Side-chain swaps in a minibinder against a NIPSNAP family protein

The starting design is an 89-residue minibinder that lays two helices against a mostly helical patch of a NIPSNAP family containing protein from Desulfosarcina ovata. All structures and outcomes here come from computer predictions of the interface, not from measurements.

Target: MITCYLRYVIDPYKIDQFEEYAKMWIPLVNKFEGTHHGYWLPYEGANNIAIALFSFPSLKAYEEYRMKIAQDEDCQKAFKFKEETRCIKSIERSFMKPLLE

Starting design: GEEEELEKQITVLAFQLEQAEDMLEFLVARYDHLERRLEEAGGNGKKRKEIEEELEYVREMYEKYQRMYREVERRYREKERELRRIKKR

Structure prediction before any mutation:
Amino acid sequence: MITCYLRYVIDPYKIDQFEEYAKMWIPLVNKFEGTHHGYWLPYEGANNIAIALFSFPSLKAYEEYRMKIAQDEDCQKAFKFKEETRCIKSIERSFMKPLLE
Amino acid sequence: GEEEELEKQITVLAFQLEQAEDMLEFLVARYDHLERRLEEAGGNGKKRKEIEEELEYVREMYEKYQRMYREVERRYREKERELRRIKKR
């Protein structure tokens, strides 16, 4: 099992748009054999950082996910929404091993 | 219309390029990490062979996604040129 960690630098004037974008992706990751663990949004402190975590059984499953989402209409709509709103300034991506005991 | 359909097609291709780019970045990072692990393995022949097999797989996947990227990029440029022609009419 691998976990993808995403750190978003968000436009602080567009947090609502980021929330809408995030809501699109939770079911989409799950649709393609991923497990979306959720988003953590700004609350107190920094006003422009969000985190997401989602997991796949293997790197092969992650590869298949990337290929499948590229062809999926709902994923394409989420991408269009991201591009039109420009709510995300940058994304940092890391792959991690879960330690669950 | 024709312009709207082309703009939709261009957006789909841009998304596909983003997916290929993200995968290529992942594979480069994976390759670099595996090379360091190979150096760390020293004379451990079993560990070295396992890492070398992973490096070969990563290299094969990198070539696959690089070919996909170039084909999608070619199609993207074709659609962009077509859209520009229509907008000039």

The binder's first helix makes most of the contacts. Its F15 nestles among target I69, A70, C75, Q76 and F79, its Q19 hydrogen-bonds to target R66, and its D22 forms salt bridges with target R66 and R93. From the second helix, binder Y57, K64 and Y65 converge on target E63. This is the initial working design, meaning the best so far, and every swap is made in the binder.

Binder Q16 touches target A70 and Q71, M23 meets target Y62 and E63, and F26 rests on target L59 and F95. Would Q16→V + M23→R + F26→W be expected to raise or lower binding? Lower it sharply, most likely. No reliable placement of the binder emerges, so contacts cannot show which swap is responsible.

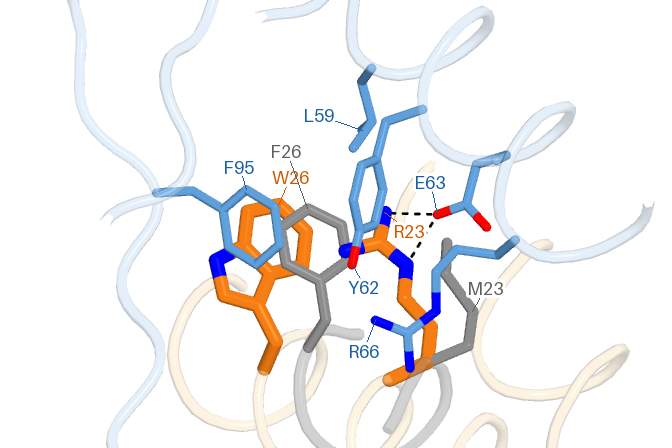
M23→R + F26→W near target L59, Y62, E63, R66 and F95, with old side chains gray, new ones orange and target residues blue. Each close-up shows one of several predicted models, with close polar atoms joined by dashes; a bond that most other predictions lack is treated as absent in the text.

F15→Y + Q19→R alters the ring lodged between target I69 and F79 and the hydrogen-bond partner of target R66. Keep or toss? Toss; predicted binding is far worse. The binder's position becomes uncertain. Arginine might repel target R66, but neither swap is tested alone.

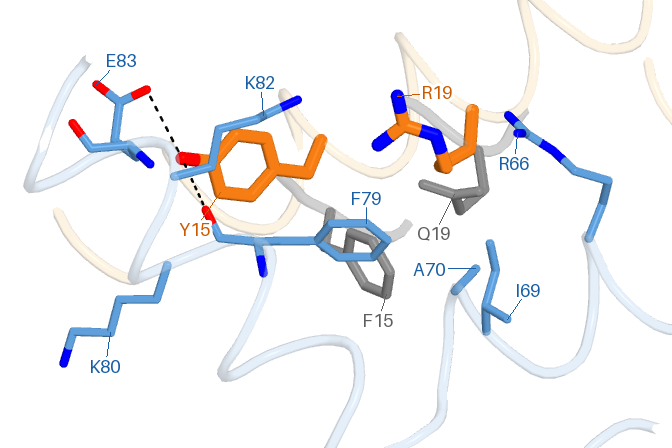
F15→Y + Q19→R near target R66, I69, A70 and F79.

Suppose A14→Y + Q16→F replaces an alanine touching target F79 and a glutamine touching target A70 and Q71. What happens to predicted binding? It falls steeply. The model finds no convincing arrangement, perhaps because the added rings crowd the helix away from the target.

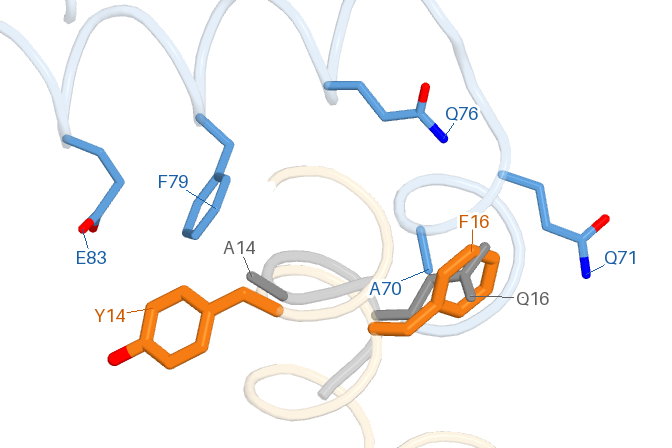
A14→Y + Q16→F near target A70, Q71, Q76 and F79.

Binder D22 pairs with target R66 and R93, while binder Y57 and Y65 hydrogen-bond to target E63. How would D22→E + Y57→H + Y65→F change engagement? It is predicted to strengthen, and this becomes the working design. E22 keeps the salt bridge to target R66, H57 bonds to target E63 and touches target K60, and F65 lies against target R66 and M67. Phenylalanine may suit the nonpolar parts of those side chains, though the gain belongs to the swaps as a group.

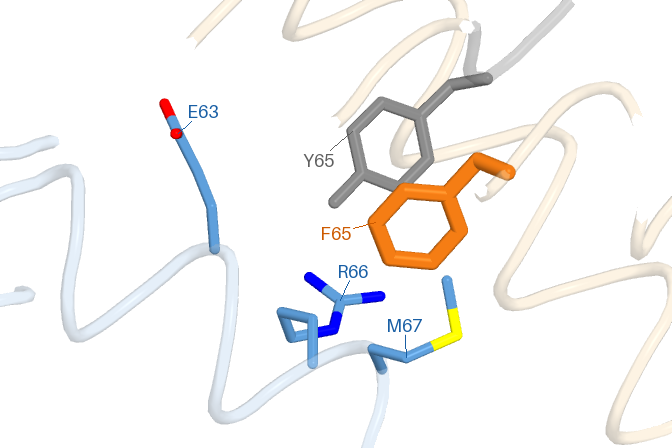
Y65→F near target E63, R66 and M67.

Binder Q16 now hydrogen-bonds to target Q71 and the backbone of target A70, and binder M61 leans on target E63. What happens when the binder carries Q16→M + M61→I? Modelled binding deteriorates badly. M16 touches target A70 but makes neither hydrogen bond. I61 still meets target E63, while binder R30 loses its salt bridge to that glutamate. The lost polar contacts are a plausible cause.

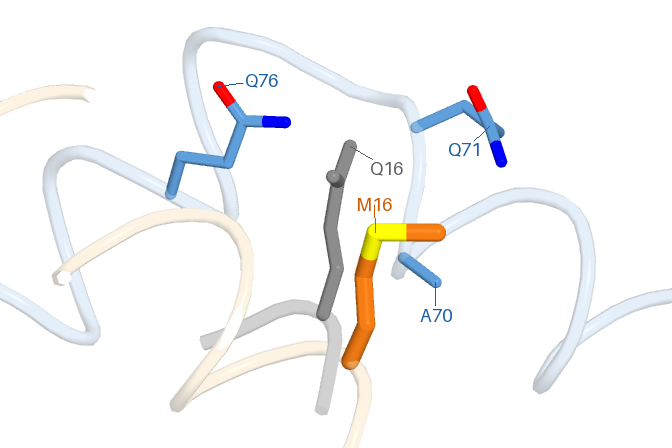
Q16→M near target A70, Q71 and Q76.

Binder R30 touches target L59 and pairs with target E63, and F65 covers target R66 and M67. Would R30→H + F65→N be expected to raise or lower binding? Lower it, most likely. H30 only grazes target L59, and N65 trades the ring's packing for a hydrogen bond to target E63. That bond apparently cannot repay the lost salt bridge and nonpolar contact.

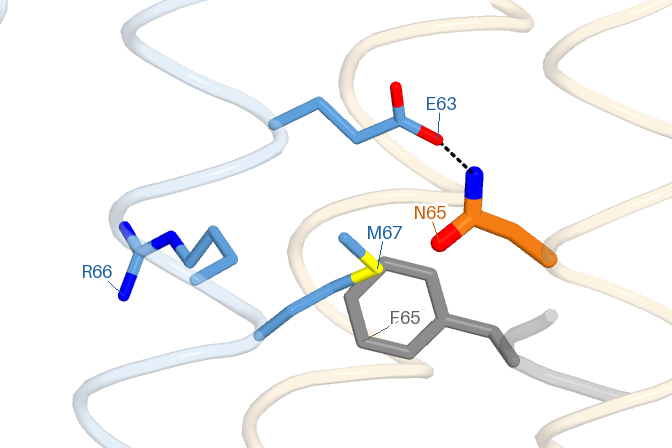
F65→N near target E63, R66 and M67.

Binder K8 has no lasting partner, and F26 sits on target E63 and F95. K8→N + F26→Y: keep or toss? Keep; predicted binding improves, and both swaps join the working design. N8 hydrogen-bonds to target K80, where lysine would have offered a like charge. Y26 preserves the ring's packing and adds a hydrogen bond to target E63. Either new bond could account for the gain.

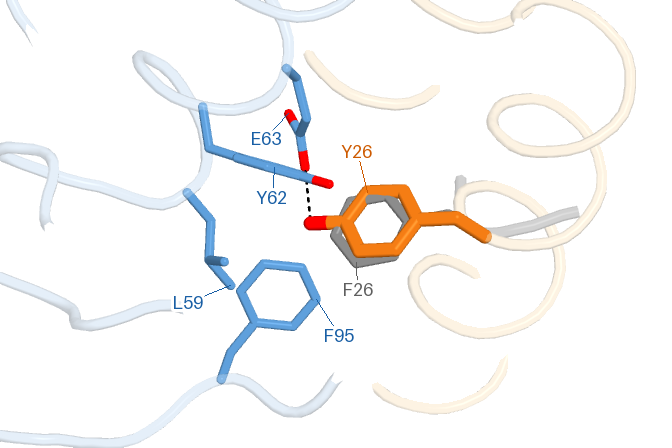
F26→Y near target L59, Y62, E63 and F95.

Suppose M23→Y + R30→P replaces the methionine against target E63 and R66 and the arginine against target L59 and E63. What happens to predicted binding? It drops a long way. There is no trustworthy complex to inspect, but proline tends to break helices, and tyrosine may fit poorly where flexible methionine lay.

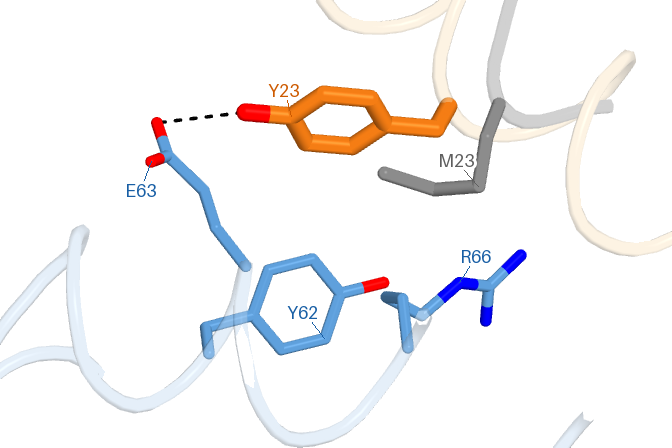
M23→Y near target Y62, E63 and R66.

Binder F15 fills the site between target I69 and F79, Q19 touches target R66 and A70, and Y26 meets target E63 and F95. How would F15→W + Q19→Y + Y26→I change engagement? It is predicted to weaken greatly. W15 shifts to target Q76, F79 and E83, while Y19 spreads over target R66, I69, A70 and F79. I26 touches target R93 and F95 without bonding to target E63, and binder N8 and T11 let go of target K80. The larger rings may be displacing the helix.

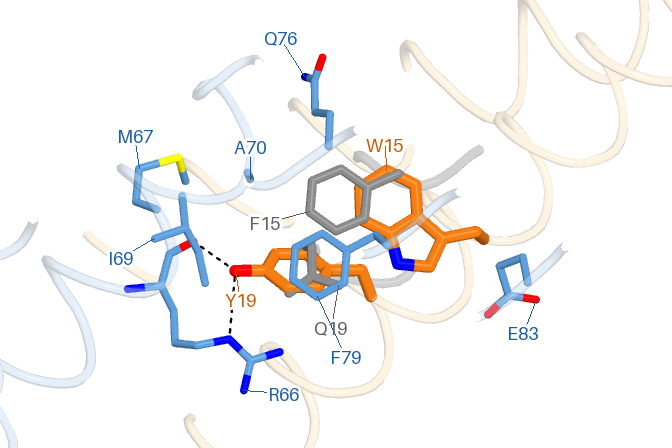
F15→W + Q19→Y near target R66, I69, A70, Q76, F79 and E83.

Binder T11 touches target F79 and K80, and V12 touches target Q76. What happens when the binder carries T11→Y + V12→A? Modelled binding improves, making this the working design. Y11 retains the threonine's partners and reaches target E83, A12 still meets target Q76, and binder A14 regains a contact with target F79. A broad ring beside a smaller neighbour may seat the helix better, although their contributions are not separated.

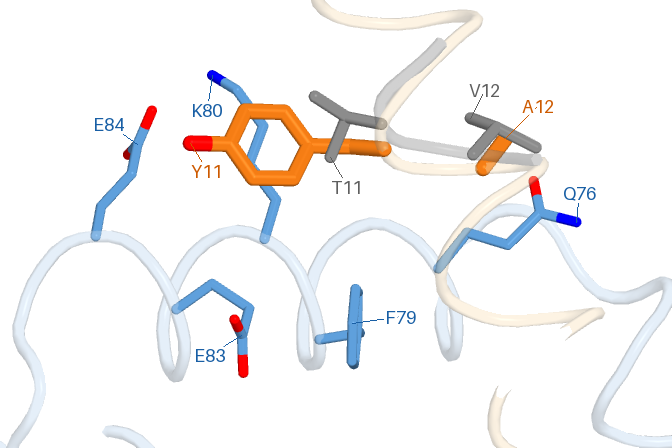
T11→Y + V12→A near target Q76, F79, K80 and E83.

Binder A14 touches target F79, while the binder's own D32 and E63 have no regular target contact. Would A14→M + D32→A + E63→R be expected to raise or lower binding? Neither; it would likely stay about the same, and the working design stands. M14 still meets target F79, and binder F15 picks up target W25 without evident benefit. Position 14 seems to have room for a flexible chain.

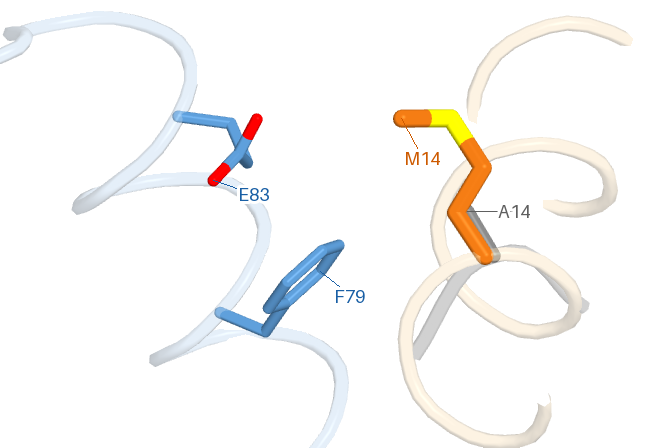
A14→M near target F79 and E83.

A14→V + F15→V changes the alanine on target F79 and the ring among target I69, A70, C75, Q76 and F79. Keep or toss? Toss; predicted binding worsens greatly. V14 loses steady contact, and V15 reaches only target F79. Valine is probably too short to fill the ring's site, and its branching near the backbone is also unfavourable in helices.

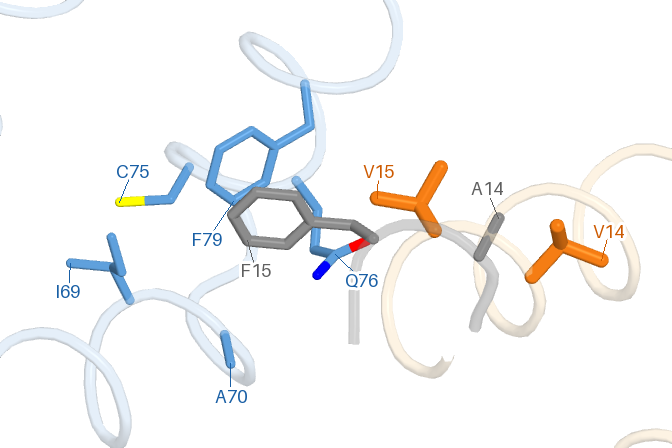
A14→V + F15→V near target I69, A70, C75, Q76 and F79.

Suppose E53→D + R59→A changes two second-helix residues with no persistent target contact. What happens to predicted binding? It stays roughly put, and the swaps are not carried forward. Neither new side chain engages the target, which probably explains the result.

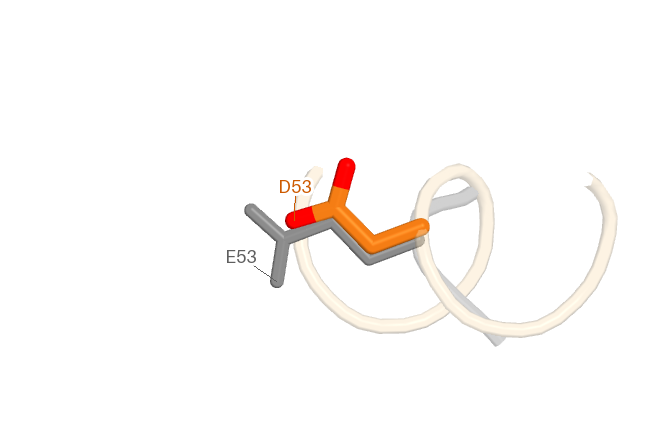
E53→D, with no target residue close enough to draw.

Binder Q16 rests on target A70, and Y26 lies against target Y62, E63 and F95. How would Q16→A + Y26→R change engagement? It is predicted to weaken. A16 hardly reaches target A70, and R26 keeps only target F95, forming no salt bridge with target E63 despite its charge. Lost packing and the missing tyrosine hydrogen bond are likely costs.

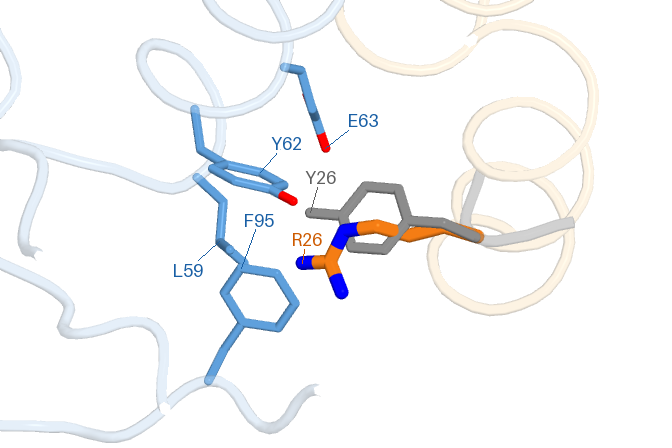
Y26→R near target L59, Y62, E63 and F95.

Binder E25 and E78 in the helices and N44 in the loop make no sustained target contact. What happens when the binder carries E25→D + N44→D + E78→R? Modelled binding stays about level, and the working design is unchanged. The replacements also stay off the interface, so their charges presumably matter little.

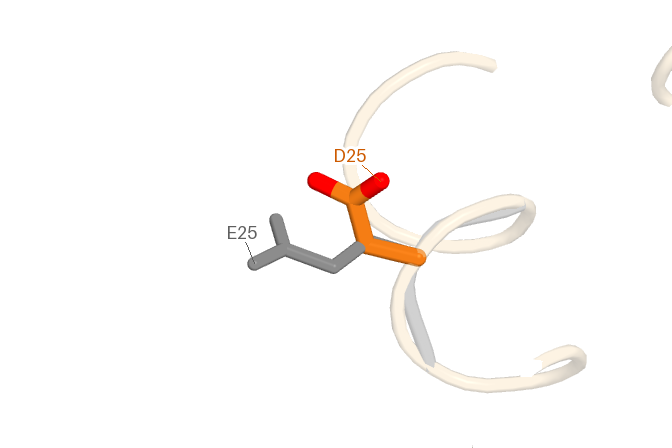
E25→D, with no target residue near enough to show.

Binder N8 bonds to target K80, F15 sits between target I69 and F79, and R30 meets target L59 and E63. Would N8→Q + F15→Y + R30→K be expected to raise or lower binding? Lower it, most likely. Q8 loses the hydrogen bond, and K30 keeps the salt bridge to target E63 but not the packing. Y15 bonds to the backbone of target I69, while binder Y11, A12 and A14 lose contacts, suggesting that the added hydroxyl may nudge the helix.

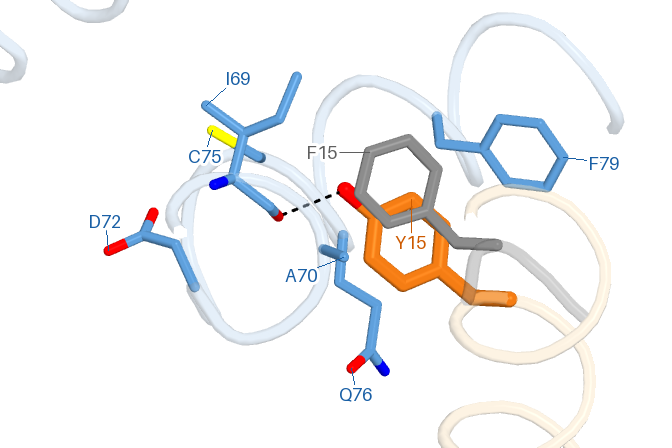
F15→Y near target I69, A70, C75, Q76 and F79.

The best design overall carries K8→N + T11→Y + V12→A + D22→E + F26→Y + Y57→H + Y65→F. It is predicted to bind far better than the start, with a confidently modelled interface.

Final design: GEEEELENQIYALAFQLEQAEEMLEYLVARYDHLERRLEEAGGNGKKRKEIEEELEHVREMYEKFQRMYREVERRYREKERELRRIKKR

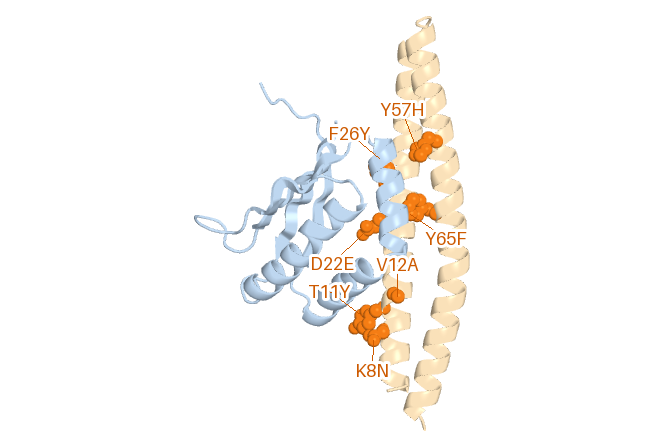
The final complex, with the target pale blue, the binder pale orange and side chains that differ from the start as orange spheres.

The predictions favor a first helix anchored by aromatic rings: tyrosine at 11 over target F79, K80 and E83, phenylalanine at 15 between target I69 and F79, and tyrosine at 26 on target Y62, E63 and F95. Alanines fit at binder positions 12 and 14. Polar side chains complete this face, with asparagine at 8 for target K80, glutamines at 16 and 19 near target A70, and glutamate at 22 for target R66 and R93. Binder Y26, R30 and H57 supply polar partners for target E63, while binder M23, M61 and F65 pack along target E63, R66 and M67.

Because the swaps come in groups, these preferences are inferences. The predictions disfavor designs that replace binder F15, Q16, Q19, M23 or R30, remove the ring at 26 or 65, or put proline in the contact helix. Changes away from the interface make little predicted difference.